# Mutating a nanobody against fungal prefoldin subunit 6

The nanobody covers a patch of fungal prefoldin subunit 6 where helices lie beside a β-hairpin. This surface offers hydrophobic side chains, charged helical residues and an exposed strand edge. All structures and binding outcomes here are computed, and none comes from experimental measurement.

Target sequence: MSAPSVDLQAASAEYQKLQLELANTIEGRQRLEAQLSENEAVKKEFEQLTQENTVYKLLGPVLVKQDQADAKANVNKRLEFIQSEIKRLEGQLKELQSKQEKKKQEVGF

Starting nanobody: QVQLQESGGGLVQAGGSLRLSCAVSGISFGTSRLYWYRQAPGKQRELVAIILQLGMLIYADSAKGRFTISRDNTKNTVYLQMDNLKPEDTAVYYCNAHRRGINYWGQGTQVTVSS

A model of the two together, with the target as the first chain:
């Protein structure tokens, strides 16, 4: 930033950008948490499957029969990915919250 | 208050069709797991079909190829289309919604298939 050490309009603009980025990251985490809940529900039902049950996936207007072992493996892979993404966003949130607090003190918000 | 209301049952001749409906209120429909069960006299309640999140569907063998589960999120209603009905399909059919560890049951609707 320019001299003197704080240009209040530029610092206020940076604070507002941090607020938006933080809100977007929180929203992204909430969407991933919803996806996690959906995949956990599917996994729980798949754990109760018997050989007398048939699994289908609706892809557009078409039902596609699913192999039970493949379906279970696929939901586990999705759960692992979603969990890792949530951890990554939680780290980003901590960094953004730290930057926001420092910028807030700088501009007096 | 959660309410599940089944409808569409009745008497039908073998080979015929019926469409069951279950209107769901008082819970989040889109995040619930939705089931159809049936119970014939003197028998244990048995699974017919499940509609899950992510477009996943599960059918019992007795229903596969003849029954179709579906839902309409705008009406908060789950359906069971039953085709090529057999006398063995005679039972009380129950709708069930599962959310956050709680099962909610409807009162059931009688389906009777005559030979």
């Amino acid at each position: 930033m320019s001299a003197p050490s704080v240009d209040l309009q530029a610092a206020s603009a940076e604070y507002q950008k941090l607020q938006l980025e933080l809100a977007n990251t929180i929203e992204g985490r909430q969407r991933l948490e919803a996806q996690l809940s959906e995949n956990e529900a599917v996994k729980k039902e798949f754990e109760q499957l018997t050989q007398e049950n048939t699994v289908y996936k609706l892809l557009g207007p078409v039902l596609v029969k699913q192999d039970q072992a493949d379906a279970k493996a696929n939901v586990n892979k999705r759960l692992e990915f979603i969990q890792s993404e949530i951890k990554r966003l939680e780290g980003q949130l901590k960094e953004l919250q730290s930057k926001q607090e420092k910028k807030k003190q700088e501009v007096g918000f | 208050q959660v309410q599940l209301q089944e409808s569409g049952g009745g008497l039908v001749q073998a080979g015929g069709s019926l469409r069951l409906s279950c209107a769901v209120s008082g819970i989040s429909f889109g995040t619930s797991r939705l089931y159809w069960y049936r119970q014939a006299p003197g028998k244990q309640r048995e699974l017919v079909a499940i509609i899950l999140q992510l477009g996943m569907l599960i059918y019992a063998d007795s229903a596969k190829g003849r029954f179709t589960i579906s839902r309409d999120n705008t009406k908060n209603t789950v359906y069971l289309q039953m085709d090529n009905l057999k006398p063995e399909d005679t039972a009380v059919y129950y709708c069930n919604a599962h959310r956050r560890g709680i099962n909610y049951w409807g009162q059931g609707t009688q389906v009777t298939v005559s030979s």

Numbering runs sequentially along each chain, not by an antibody scheme. At the start, the binder's CDR2 pairs backbone to backbone with target Thr54, Tyr56 and Leu58, while its CDR1 meets target Ala41 and Glu45. Each trial mutates the current lead, initially this design, and is compared with it.

## Trial 1

R33F, Q53L and L54G make predicted binding far weaker. Binder Arg33 had formed a salt bridge with target Glu45, while Gln53 and Leu54 rested against target Glu38. The mutant cannot be placed reliably, so its contacts offer no explanation.

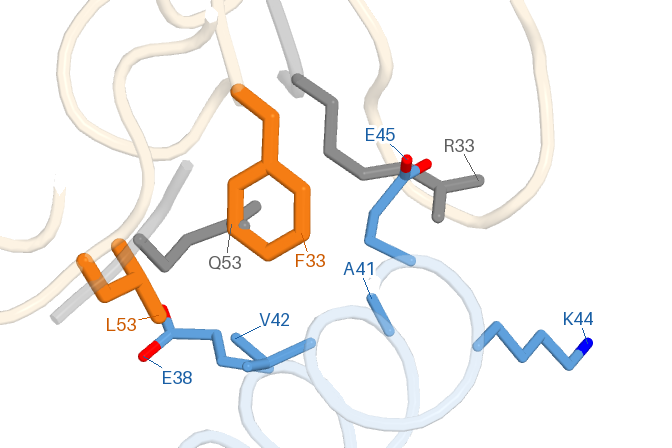
R33F and Q53L near target Glu38, Ala41 and Glu45, with old side chains gray, new ones orange and target residues blue. Here and below, any dashes link polar atoms that lie close in one sampled model; only those that persist from model to model count as bonds in the text.

## Trial 2

I50W, L57I and Y59R rank far lower. In the lead, binder Ile50 grazes target Glu45, and Leu57 and Tyr59 pair with the target strand. Disturbed pairing is a possible cause, but no dependable complex emerges to check it.

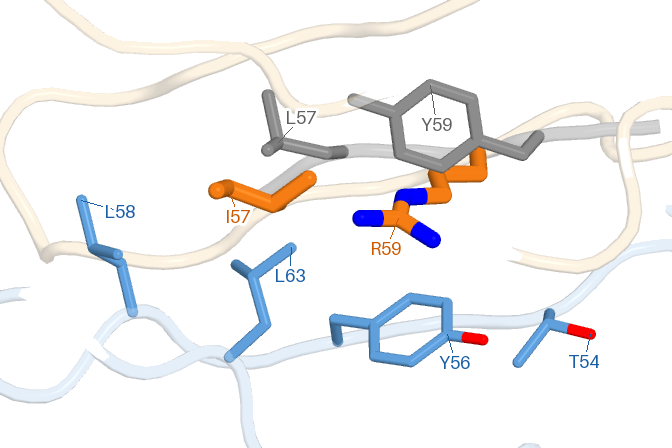
L57I and Y59R beside target Thr54, Tyr56, Leu58 and Leu63.

## Trial 3

With L52N, Q53V and Y59S, computed binding goes down sharply. Binder Leu52 had lain against target Val42 and Glu45, Gln53 against Glu38, and Tyr59 against Tyr56. Losing two large hydrophobic surfaces may matter, though the binding geometry is again unresolved.

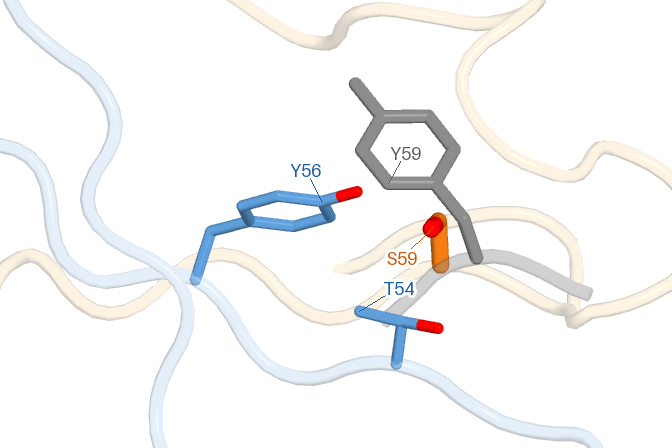
Y59S beside target Thr54 and Tyr56.

## Trial 4

Q53L, L54G and M56W score above the starting design and become the current lead. Binder Met56 touched target Val42, Phe46 and Lys57. Trp56 keeps these and also reaches Val55, Gln66, Ala71, Asn74 and Val75, suggesting that its broad ring fills space between helices and hairpin.

Binder Leu53 stays against target Glu38, while Gly54 trades contact with Glu38 and Asn39 for a backbone hydrogen bond to Lys57. Both mutations appeared in trial 1, so their setting evidently matters.

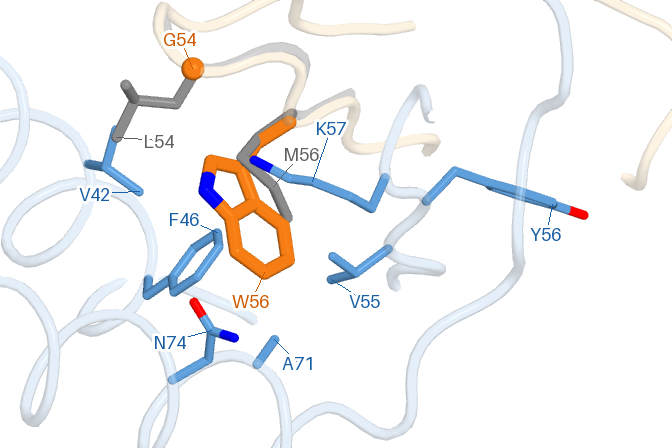
M56W and L54G among target Val42, Phe46, Val55, Lys57, Ala71 and Asn74.

## Trial 5

I50L, G55R and W56Y underperform badly in silico. Binder Tyr56 retains only the contacts methionine had, and this smaller footprint is a plausible cause. Arg55 adds a hydrogen bond to target Asn39 but sits against the like-charged Lys57, which loses its bond to binder Gly54. Position 50 stays marginal.

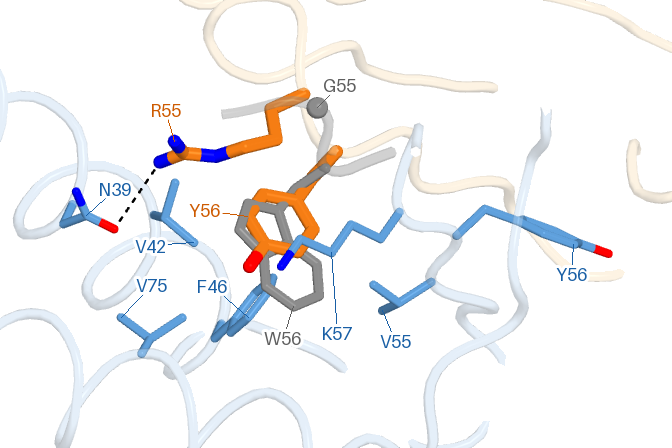
W56Y and G55R near target Asn39, Val42, Phe46, Lys57 and Val75.

## Trial 6

L57F and I58V leave computed binding about level, and the lead stands. Binder Phe57 preserves the backbone bond to target Tyr56 and the contact with Leu63. The shorter Val58 still meets target Leu49 and Asn53 but no longer Phe46, which binder Leu52 now touches.

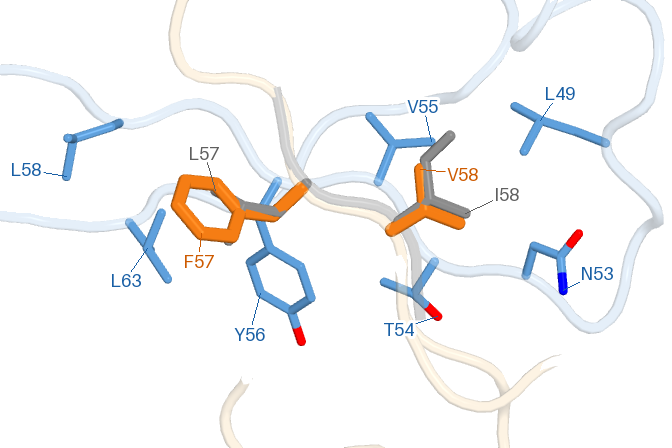
I58V and L57F along target Leu49, Asn53, Tyr56 and Leu63.

## Trial 7

Predicted binding is stronger with R33F and H98R, and both are carried forward. In the outgoing lead, binder Arg33 touched only target Ala41, whereas Phe33 covers Ala41, Val42 and Glu45. In CDR3, His98 had no lasting contact, but Arg98 forms a salt bridge with target Glu45, despite the nearby positive Lys44.

The pair appears to divide the work, with a ring covering the helix and arginine supplying the charge. That could explain the contrast with trial 1, where R33F came without a replacement positive residue.

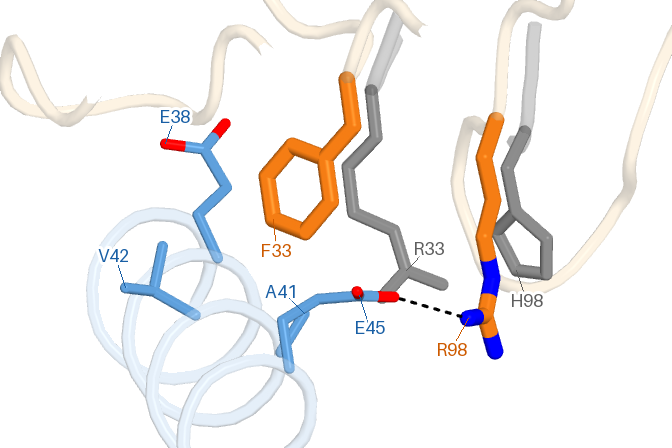
R33F and H98R facing target Glu38, Ala41, Val42 and Glu45.

## Trial 8

S28I and N103E rank about the same as the current lead and are not kept. Neither binder position, in CDR1 and CDR3 respectively, engages the target steadily before or after, consistent with the flat result.

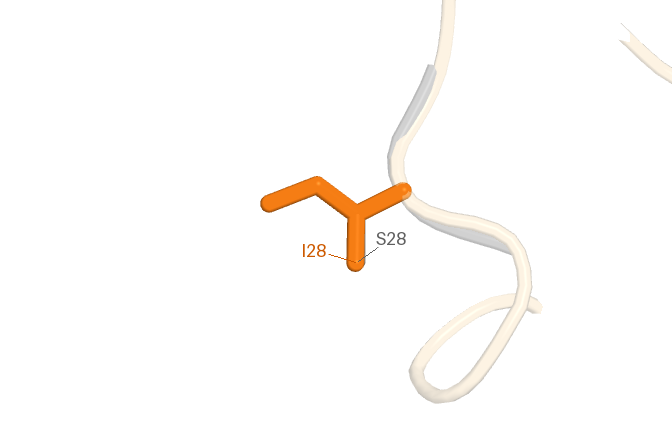
S28I, with no target residue close enough to be drawn.

## Trial 9

L52R, L57Y and I58T score far below the current lead. Binder Arg52 gains a salt bridge with target Glu45 but gives up Val42. Thr58 loses target Phe46 and Leu49, keeping only Asn53, while Tyr57 adds contact with target Leu58. The new interactions seemingly cannot repay the lost hydrophobic packing.

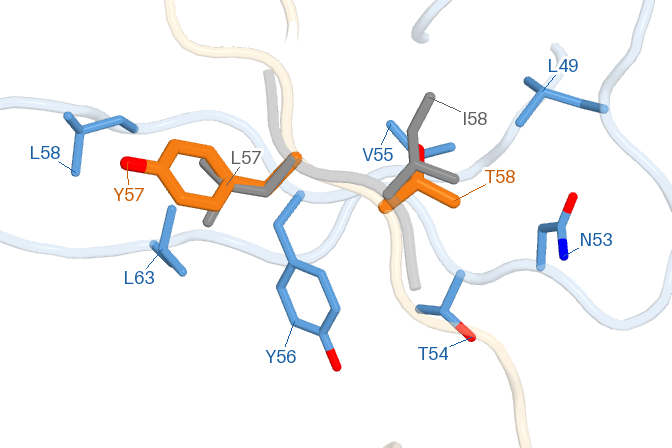
L57Y and I58T beside target Leu49, Asn53, Tyr56, Leu58 and Leu63.

## Trial 10

Computed binding goes down with T31N, I50L and G55A. Binder positions 31 and 50 still only brush target Glu38 and Glu45, and Ala55 keeps the backbone bond to target Leu58. The contacts do not explain the drop, though glycine may permit a backbone shape that alanine strains.

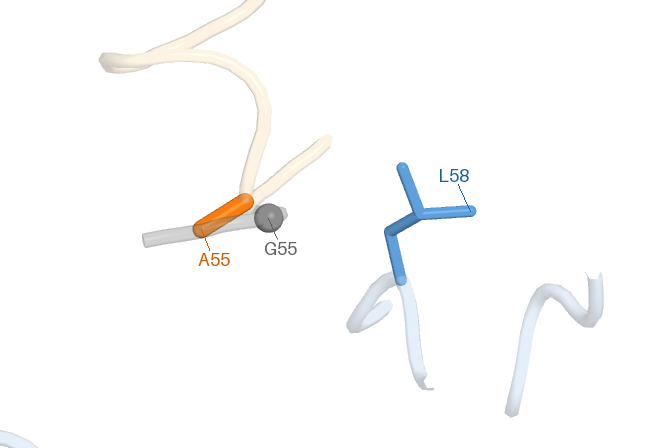
G55A beside target Leu58.

## Trial 11

G30S, T31K and L57F outperform the current lead in silico and replace it. Binder position 30 remains without steady contact, and Lys31, like threonine, only skims target Glu38. Phe57 keeps leucine's contacts with target Tyr56 and Leu63.

In the binder's framework, Asp61 gains a backbone bond to target Glu52, and Lys64 a hydrogen bond to Thr54. These may help, as may lysine's charge near an acidic helix, but no single mutation can be credited.

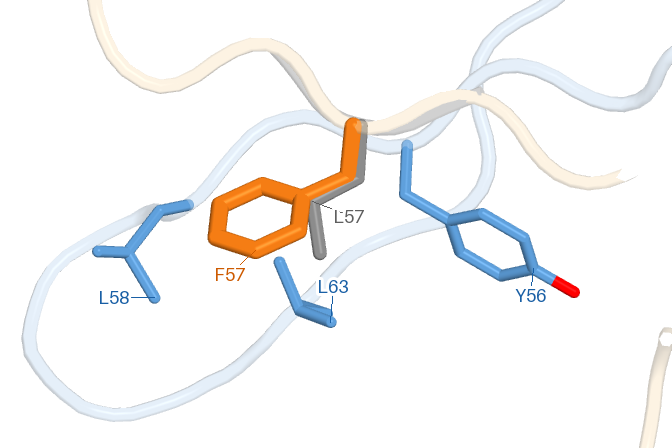
L57F beside target Tyr56, Leu58 and Leu63.

## Trial 12

G54L and F57N rank lower. Binder Leu54 regains target Glu38 and Asn39 while keeping the bond to Lys57. Asn57 preserves strand pairing but sets a polar amide against target Leu63, probably a poorer match than a ring. Binder Lys64 also loses its bond to target Thr54.

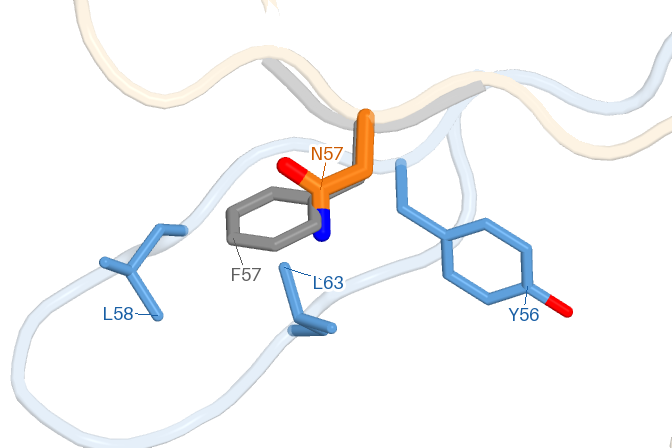
F57N beside target Tyr56, Leu58 and Leu63.

## Trial 13

Predicted binding is much weaker after L52N, G54A and F57L. Binder Asn52 hydrogen-bonds to target Glu45 but loses Phe46, and the salt bridge from binder Arg98 disappears. Ala54 and Leu57 retain their predecessors' contacts, so suspicion falls on position 52.

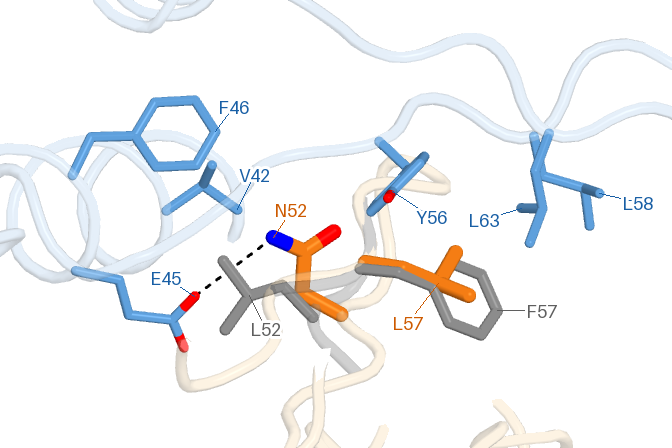
F57L and L52N near target Val42, Glu45, Phe46, Tyr56 and Leu63.

## Trial 14

G55P, I58T and Y59E score far below the current lead. Binder Gly55 and Tyr59 had paired with the target strand, and Ile58 had covered target Phe46 and Leu49. Proline lacks a backbone NH and could disrupt the pairing, but the modelled placement is too uncertain to tell.

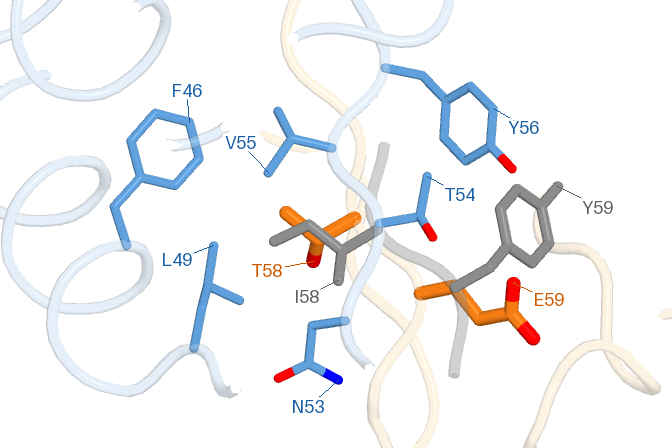
I58T and Y59E near target Phe46, Leu49, Thr54 and Tyr56.

## Trial 15

F33Y, Y35G and F57N underperform in silico. Binder Tyr33 hydrogen-bonds to the backbone of target Ala41 and Val42 but, of phenylalanine's packing partners, keeps only Ala41. Gly35 forfeits tyrosine's hydrogen bond to target Glu45, and Asn57 again faces Leu63. Reduced aromatic cover may outweigh the new bonds.

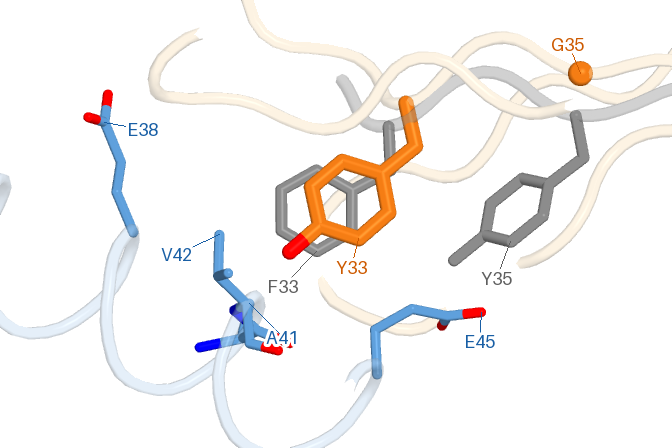
F33Y and Y35G facing target Ala41, Val42 and Glu45.

## Trial 16

With F33Q, L52E and G55Q, computed binding goes down steeply. Binder Gln33 loses its hold on the helix, and Glu52 leaves target Phe46 and sits near Glu45, where repulsion is likely. Gln55 keeps its strand bond and touches target Lys57, but that residue's bond to binder Gly54 is lost.

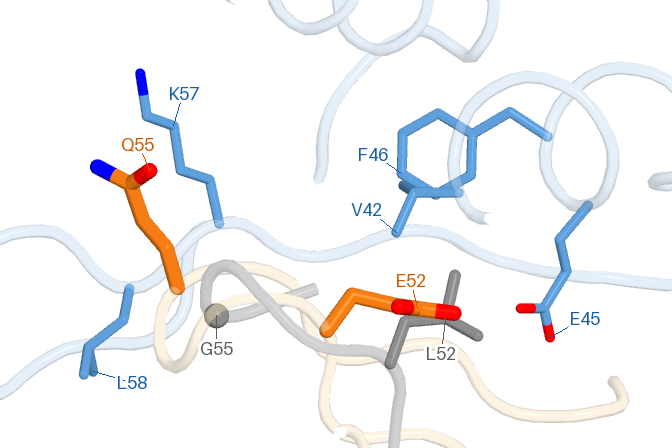
L52E and G55Q near target Val42, Glu45, Phe46, Lys57 and Leu58.

## What this target wants from a binder

The best design overall comes from trial 11 and carries G30S, T31K, R33F, Q53L, L54G, M56W, L57F and H98R. It ranks far higher than the start in predicted binding, with a confidently modelled interface.

Final nanobody: QVQLQESGGGLVQAGGSLRLSCAVSGISFSKSFLYWYRQAPGKQRELVAIILLGGWFIYADSAKGRFTISRDNTKNTVYLQMDNLKPEDTAVYYCNARRRGINYWGQGTQVTVSS

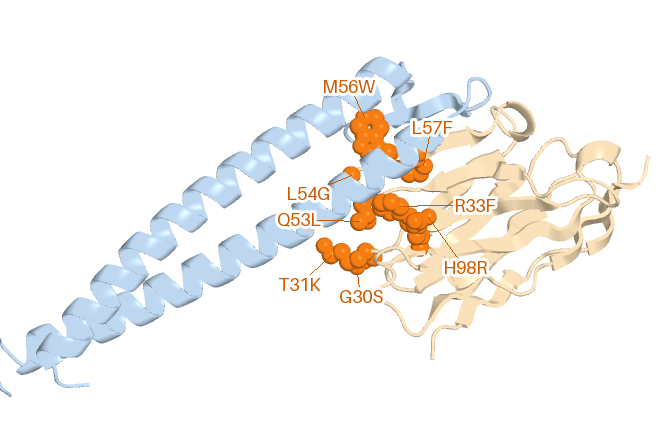
The whole final complex, with the target pale blue, the binder pale orange and side chains that differ from the start as orange spheres.

Every trial combined mutations, so preferences at single positions are inferences. The predictions favor a CDR2 that pairs with the target strand, with glycine at binder positions 54 and 55, a hydrophobic residue such as Phe57 over target Leu63, and Tyr59 against target Tyr56. Binder Trp56 supplies a large ring between helices and hairpin, and aliphatic Leu52 and Ile58 join it around target Phe46. On the helix, the predictions favor binder Phe33 over target Ala41 and Val42, with binder Tyr35 and Arg98 meeting target Glu45.

They disfavor polar or charged side chains at binder position 52, even those that bond to target Glu45. Designs also rank lower when they include any tested replacement of binder Gly55 or Tyr59, asparagine at 57, threonine at 58, or tyrosine in place of Trp56.